A nanobody against a CheY-like chemotaxis protein

The surface covered by this nanobody consists of a beta strand, the helices on either side of it and some nearby loops. It belongs to a CheY-like chemotaxis protein from Flavobacterium, and the sequence used may be just one domain. All structures and effects described here come from computation, and real binding may differ. Numbering is sequential along each chain, with no antibody scheme.

Target sequence: MLYRNILLIDDDREDAELFMEAVDQLNKNILLRWESSPQTALEELRGSDKLPELIFLDYNMPRINGLELLVSLKNDARLKDIPVVMISTPSADFMKSKIGQHNILAYISKPNSFGELLSQLDSLLQP

Starting nanobody: QVQLVESGGGLVQPGRSLRLSCAASGYSNIIFALAWYRQAPGKQRELVASIDFADSTDYADSVKGRFTISRDNGKNTVYLQMNSLKPEDTAVYYCNVFLTQYWGQGTQVTVSS

Here is the predicted structure of the unmutated complex.
């Protein structure tokens, strides 16, 4: 398994609960944390001795969108090298026009079903 | 399971060009960061070029200015345009979903007189 310690940053409880259920069903010995507040997530990451190996970041957050958080992560010498997967509702072409210059490991369009979510996570969290 | 298929390798003379292709399948609504690696006989596999979902690219110093990575718009089909080929570019070239264990079978590039 490539990634064991994973952080989800998503302010939507329903989406986060589905994400957590999907990770659990994959049964890959993953330690998953969920943070609903982008500002709290950034503060904790900046203050933590133990960093996640992968961050899933929802783009569609009401107060601070995922792009703003991504820029903050990349501006921090300790955090910039953590791989990020972006999760978004807009099309990939729209997101490319907004993100452009930032390195992102992968981009996921929000799934239409729980089965699709499982498939997406299985692809990214290979054993 | 994600699968990667490389193509476009071959035997060419120094100074010539080749274009490698890699197509990914077996996934749903994901755009990966993709990379080309190469492995010469008796050497470790090394990163050649990478491209993220937003088309930001990075290159090994040994290929900068000669190789160009690109992708089909919004897809996980990636290309490596290799110009001004040198004998030291001889290797098996692998496509990889960056930072994962998904690898293609590789395509041989041989640059020889």
């Amino acid at each position: 398994m490539l990634y064991r310690n994973i952080l989800l940053i998503d302010d939507d409880r329903e989406d986060a609960e589905l994400f957590m259920e999907a990770v659990d069903q994959l049964n890959k010995n993953i330690l998953l944390r969920w943070e609903s507040s982008p500002q709290t997530a950034l503060e904790e990451l900046r203050g933590s001795d133990k960093l996640p190996e992968l961050i899933f970041l929802d783009y569609n957050m009401p107060r601070i969108n995922g792009l703003e958080l991504l820029v903050s992560l990349k501006n921090d010498a300790r955090l910039k090298d953590i791989p990020v997967v972006m999760i978004s509702t807009p099309s990939a072409d729209f997101m490319k026009s907004k993100i452009g210059q930032h390195n992102i490991l992968a981009y996921i369009s929000k799934p239409n079903s729980f089965g699709e979510l499982l498939s997406q996570l299985d692809s990214l969290l290979q054993p | 399971q994600v699968q990667l298929v490389e193509s476009g390798g071959g035997l060419v003379q120094p100074g010539r060009s080749l274009r490698l292709s890699c197509a990914a399948s077996g996934y749903s609504n994901i755009i990966f960061a993709l990379a080309w690696y190469r492995q010469a006989p008796g050497k470790q596999r090394e990163l050649v070029a990478s491209i993220d979902f937003a088309d930001s690219t990075d290159y090994a110093d040994s290929v900068k200015g000669r190789f160009t990575i690109s992708r089909d718009n919004g897809k996980n089909t990636v290309y490596l345009q290799m110009n001004s080929l040198k004998p030291e570019d001889t290797a098996v070239y692998y496509c990889n979903v960056f930072l994962t264990q998904y690898w293609g079978q590789g395509t041989q590039v041989t640059v020889s007189s």

At the start, the binder's CDR1 ran along the target strand, with N29, I31 and A33 making backbone hydrogen bonds to target S109, Y107 and L105. Binder I30 lay against target I108, Q120 and L124, while F53 in CDR2 rested on target M95, K96, I99, I104 and Y107. Each trial was compared with the parent, the best design up to that point.

The first trial replaced I with E at position 31, D with S at position 52 and T with I at position 100, and predicted binding was essentially unchanged. Binder E31 lost its side-chain contact with target Y107 but kept the backbone bond, which needs no particular side chain. S52 remained peripheral, and I100 reached target L124. Gains and losses here and elsewhere may have balanced out, and the parent was kept.

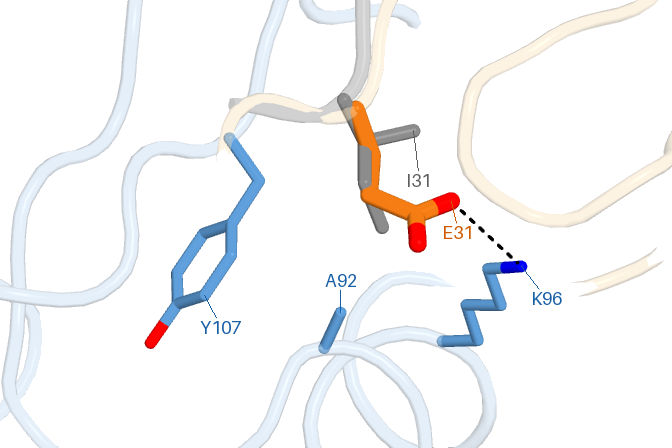
I to E at binder position 31 near target A92, K96 and Y107, with the old side chain gray, the new one orange and target residues blue. In every panel, a dashed line is a polar contact in that particular model; the discussion ignores those that don't recur across predictions.

The second trial combined I to T at position 31, F to Y at position 32 and Y to D at position 102, and was predicted to be strongly deleterious. In the parent, these residues touched target A92 and Y107, L124, and S123 and Q126, respectively. The variant could not be placed reliably on the target. Each replacement added polarity at a packing contact, which may have been costly, but their effects cannot be separated.

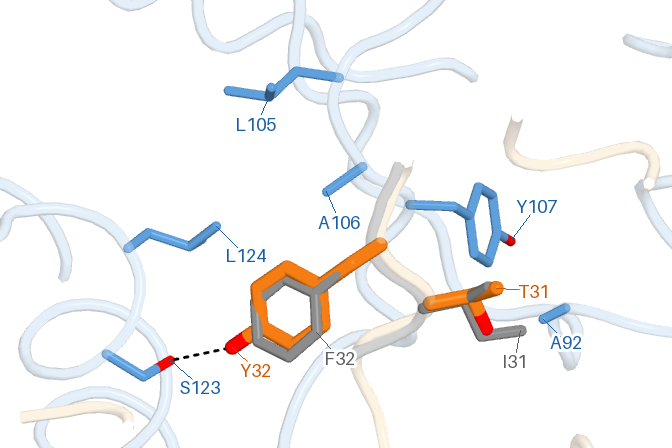
F to Y at position 32 and I to T at position 31, with target A92, Y107 and L124 among the residues drawn.

With Y to F at position 27, the third trial reduced predicted binding. Binder Y27 had only grazed target S123, yet removing its hydroxyl left the binding arrangement uncertain. The contacts do not explain this.

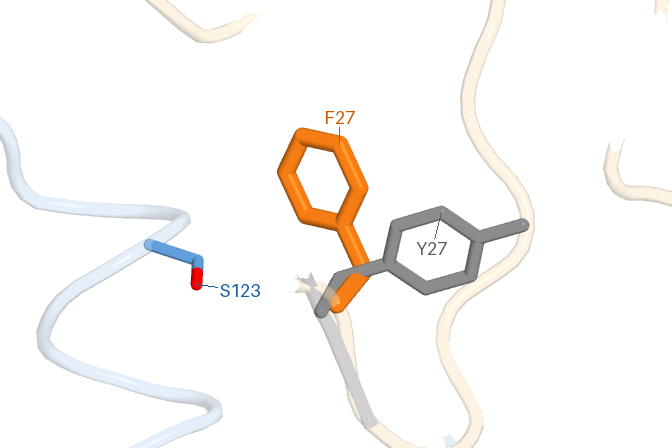
Y to F at position 27, beside target S123.

In the fourth trial, D to K at position 52 was predicted to destabilize the complex greatly. Binder D52 had sat at the fringe of target H102, N103 and I104, and the variant had no dependable placement. A long, positive side chain may fit poorly beside this loop, where a small serine had been tolerated alongside other replacements.

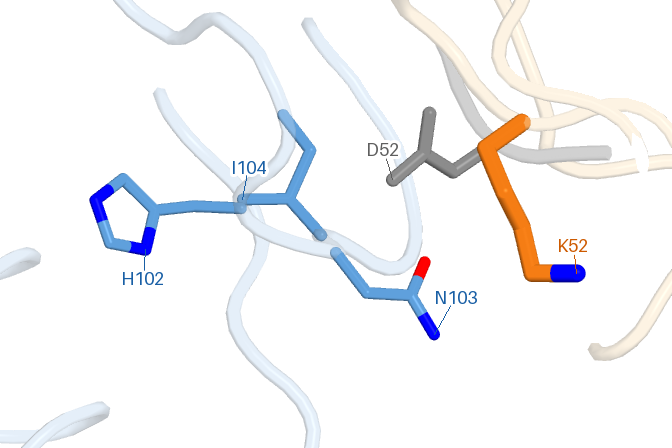
D to K at position 52, near target H102, N103 and I104.

The fifth trial, L to N at position 99, was predicted to be neutral. Binder N99 gave up the leucine's contacts with target P83 and L105, kept the backbone hydrogen bond to target Y3 and added another through its side chain. The leucine's greasy bulk therefore seemed dispensable, and the parent stayed.

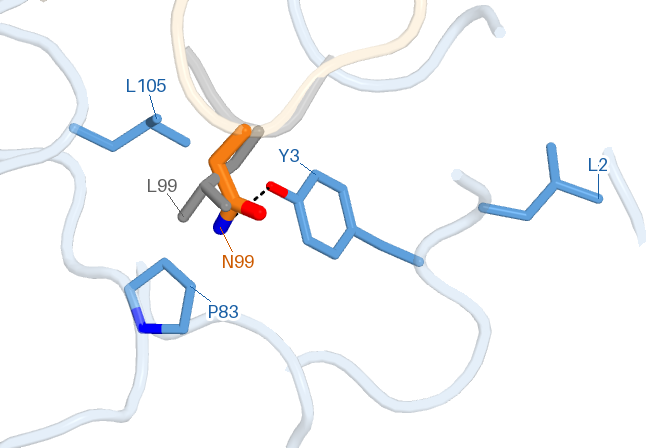
L to N at position 99, with target L2, Y3, P83 and L105.

For the sixth trial, A became D at position 33, A became G at position 54 and Q became G at position 101, and predicted binding was sharply reduced. No trustworthy complex emerged. Binder A33 had both touched and backbone-bonded to target L105, whereas the other two residues made only glancing contact. A charge against that leucine is a plausible cause, though the glycines could also have loosened their loops.

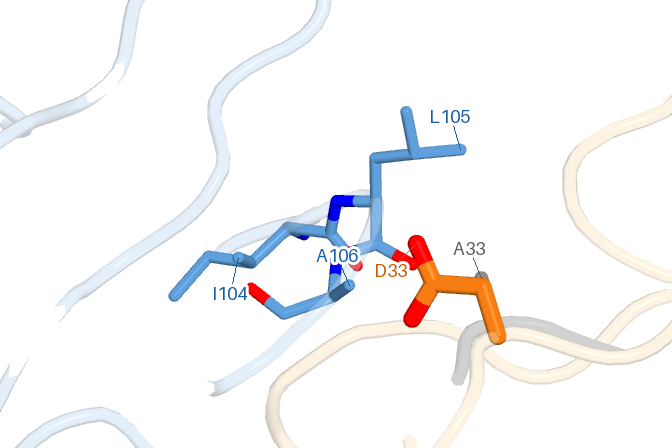
A to D at position 33 near target I104, L105 and A106, with the variant laid onto the parent's pose.

Replacing S with Q at position 28 in the seventh trial left predicted binding about the same. Binder Q28 lost the serine's hydrogen bond to target E116, but still leaned on that residue and kept its backbone bond to target Q120. The side-chain bond apparently contributed little, and the parent was retained.

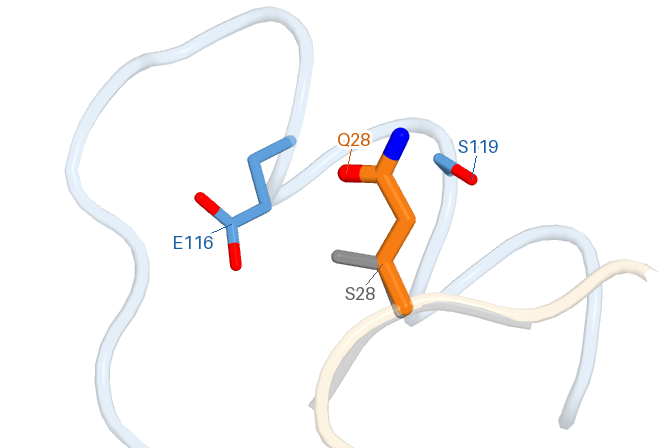
S to Q at position 28, beside target E116 and S119.

The eighth trial made F to L at position 32, A to G at position 54 and L to A at position 99, a set predicted to be highly deleterious. The variant's position on the target was unresolved. Shortening binder F32 and L99 could have weakened their packing against target L124, P83 and L105. However, G54 had also appeared in the sixth trial, and no single cause can be assigned.

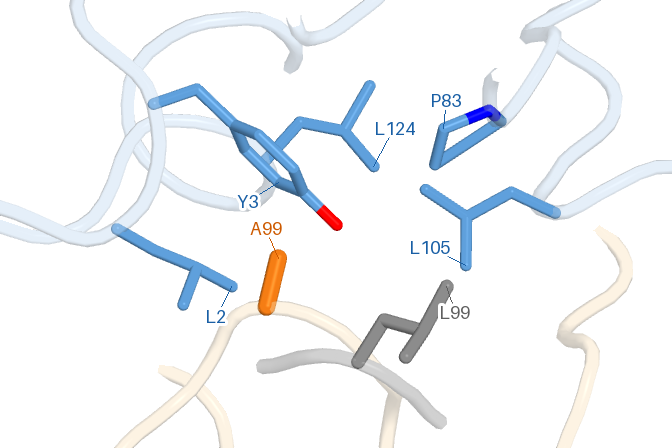
L to A at position 99 near target Y3, P83 and L105, with the variant laid onto the parent's pose.

The ninth trial, S to I at position 28, was predicted to stabilize the complex. Like glutamine, binder I28 touched target E116 without hydrogen bonding to it and kept the backbone bond to target Q120. Neighboring N29 lost its own bond to Q120. The contacts alone do not explain the gain, but a branched, nonpolar side chain may sit well against the glutamate's carbon stem or favor an extended backbone. This design became the parent.

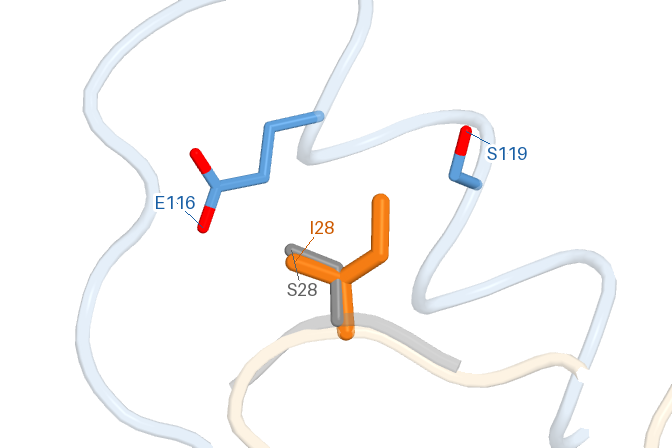
S to I at position 28, beside target E116 and S119.

In the tenth trial, I to V at position 28 was predicted to be neutral. Binder V28 kept the same contacts, and N29 regained its backbone bond to target Q120. Valine also branches next to the backbone, so that shape may matter more than isoleucine's extra carbon. I28 was carried forward.

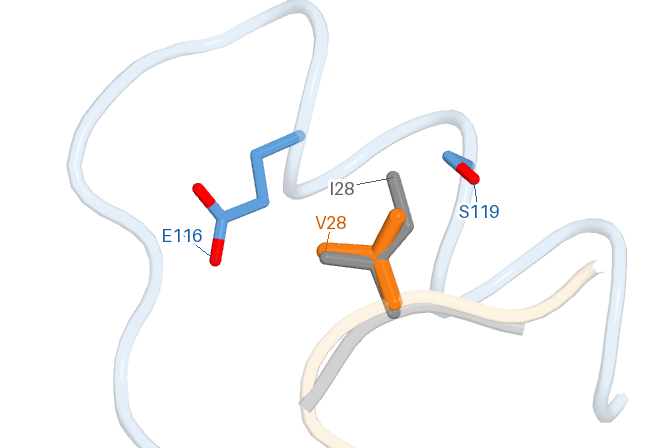
I to V at position 28, beside target E116 and S119.

The eleventh trial brought Y to S at position 27, I to N at position 31 and F to S at position 98, and predicted binding fell steeply. Binder I31 had been backbone-bonded to target Y107, while Y27 and F98 only brushed target S123 and L105. The variant had no reliable bound structure. Losing these large side chains may have altered the binder's own loops, an effect that contacts with the target would not reveal.

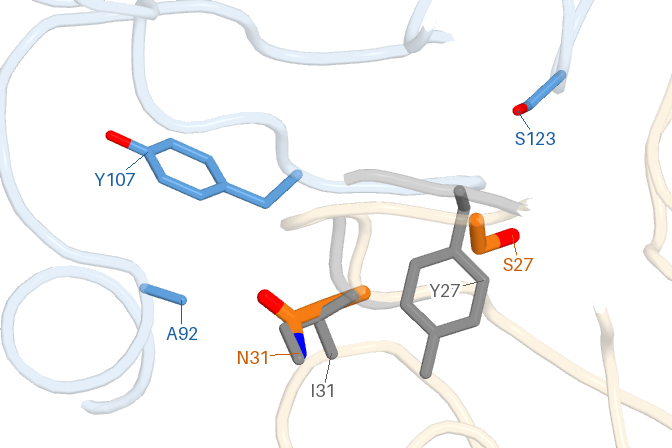
I to N at position 31 and Y to S at position 27, with target A92, Y107 and S123.

Replacing N with T at position 29, A with H at position 33 and A with S at position 54 in the twelfth trial was predicted to destabilize the complex severely. Its geometry became uncertain. Binder N29 had hydrogen bonded to target S109 and E116, A33 to L105, and A54 had touched G100. Threonine may not reach E116, and histidine may crowd the strand pairing, but neither was tested alone.

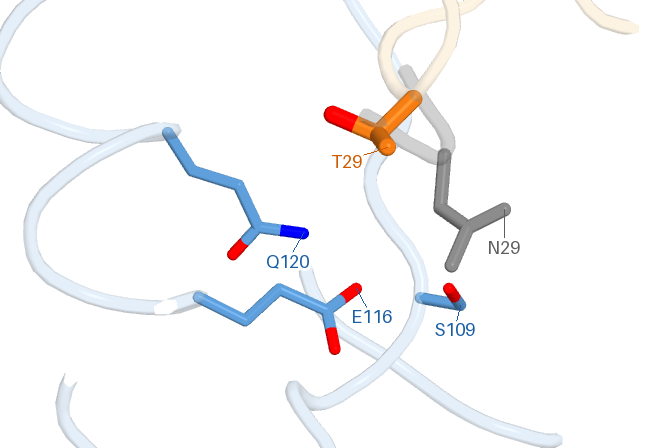
N to T at position 29, with target S109, E116 and Q120.

The thirteenth trial joined Y to A at position 27, I to F at position 30 and D to N at position 52, and was predicted to be very deleterious. Binder I30 had nestled against target I108 and Q120, where a rigid ring may be too bulky. The variant could not be positioned with confidence, however, and it also removed Y27, which had already proved sensitive by itself.

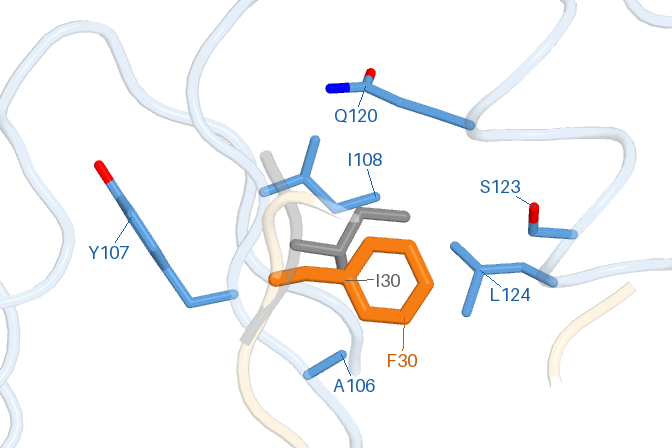
I to F at position 30, with target Y107, I108, Q120 and L124 among the residues drawn.

In the fourteenth trial, I to T at position 28, N to R at position 29 and A to Q at position 54 greatly reduced predicted binding. No clear placement was found. Although arginine can pair with glutamate, it may be too long to substitute for binder N29 beside target E116. The added polarity at position 28, or the added bulk near target G100, could also have contributed.

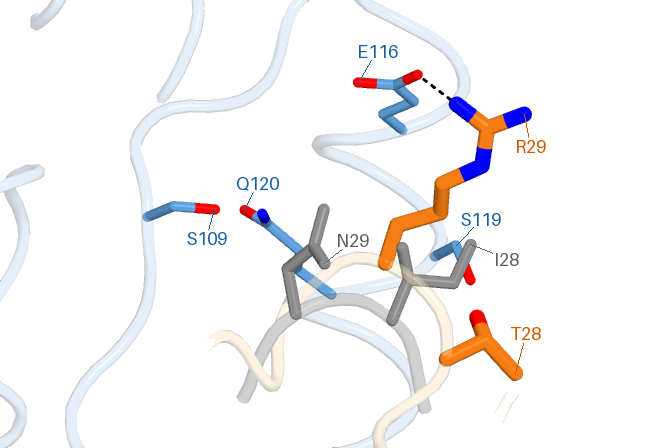
N to R at position 29 and I to T at position 28, with target S109, E116, S119 and Q120.

The fifteenth trial, T to S at position 100, was predicted to destabilize the complex markedly. Binder T100 had scarcely met target L2, so the contacts do not explain why the arrangement became unreliable. Since isoleucine was tolerated here in the first trial, a branched side chain may help shape CDR3.

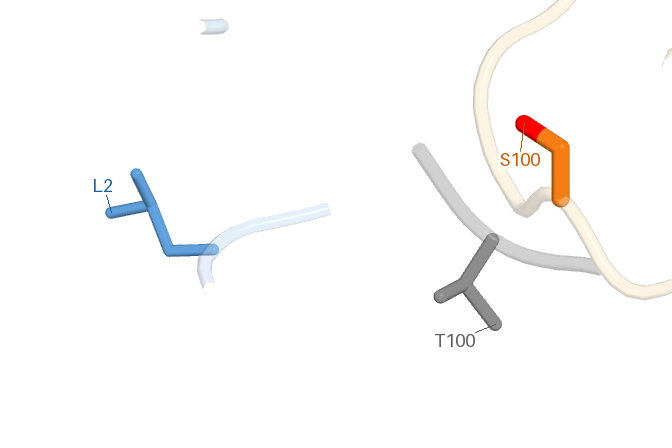
T to S at position 100, near target L2.

The sixteenth trial combined F to V at position 32, F to L at position 98 and L to G at position 99, and predicted binding was greatly improved. Binder V32 touched target L124 more lightly than phenylalanine had, and L98 remained at the edge of target L105. G99 made a backbone hydrogen bond to target Y3, whereas this parent's L99 had no consistent contact. Elsewhere, binder Y27 settled against target S123, D52 bonded to the backbone of I104 and S56 met Q101, while F53 left K96 and Y102 lost its bond to S123. Smaller side chains may have let the binder seat differently, but shrinking positions 32 and 99 had been part of the eighth trial too, so size alone is no rule. All three replacements were kept, with none individually credited.

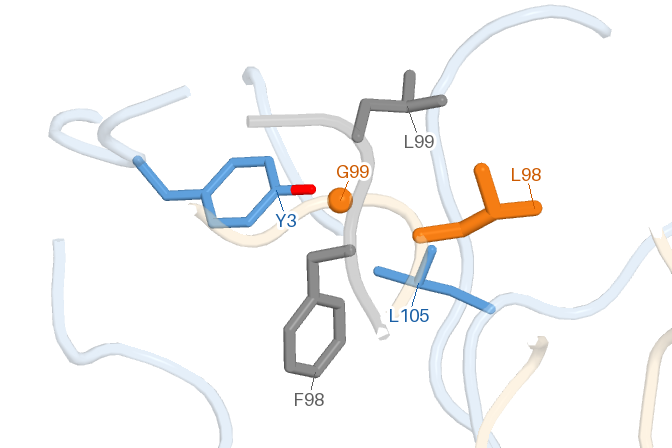
L to G at position 99 and F to L at position 98 near target Y3 and L105, with the old binder laid onto the new pose.

This last design was the best overall, carrying I28, V32, L98 and G99. Its interface was modelled with confidence, and its predicted binding was much improved over the start.

Final nanobody: QVQLVESGGGLVQPGRSLRLSCAASGYINIIVALAWYRQAPGKQRELVASIDFADSTDYADSVKGRFTISRDNGKNTVYLQMNSLKPEDTAVYYCNVLGTQYWGQGTQVTVSS

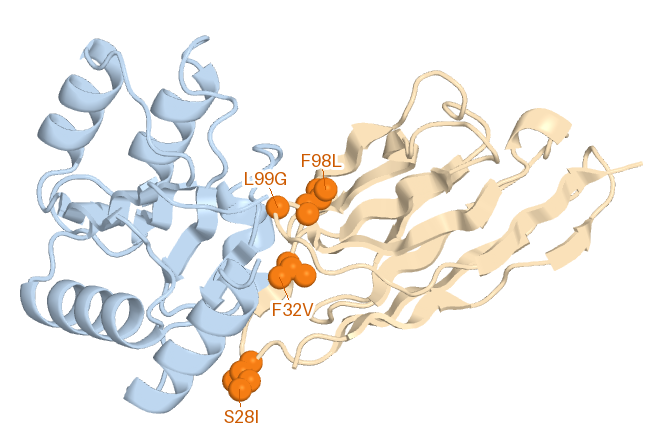
The final complex, with the target pale blue, the binder pale orange and side chains that differ from the start as orange spheres.

For this target, the predictions favor a CDR1 whose positions 29, 31 and 33 pair through their backbones with target S109, Y107 and L105. They favor branched, nonpolar I or V at binder position 28, and the best design kept N29 for bonding to target E116, I30 against I108 and L124, and a small A33. In CDR2, aromatic F53 covered the largely hydrophobic patch around target M95, I99 and Y107, while D55 formed a salt bridge with K96, although neither was varied. V32, L98 and G99 are favored as a set.

The predictions argue against F at position 27, K at position 52 and S at position 100, each deleterious alone despite replacing a residue with little target contact. Bulky or charged replacements at positions 29, 30 and 33 also look risky, though they were tried only in combinations.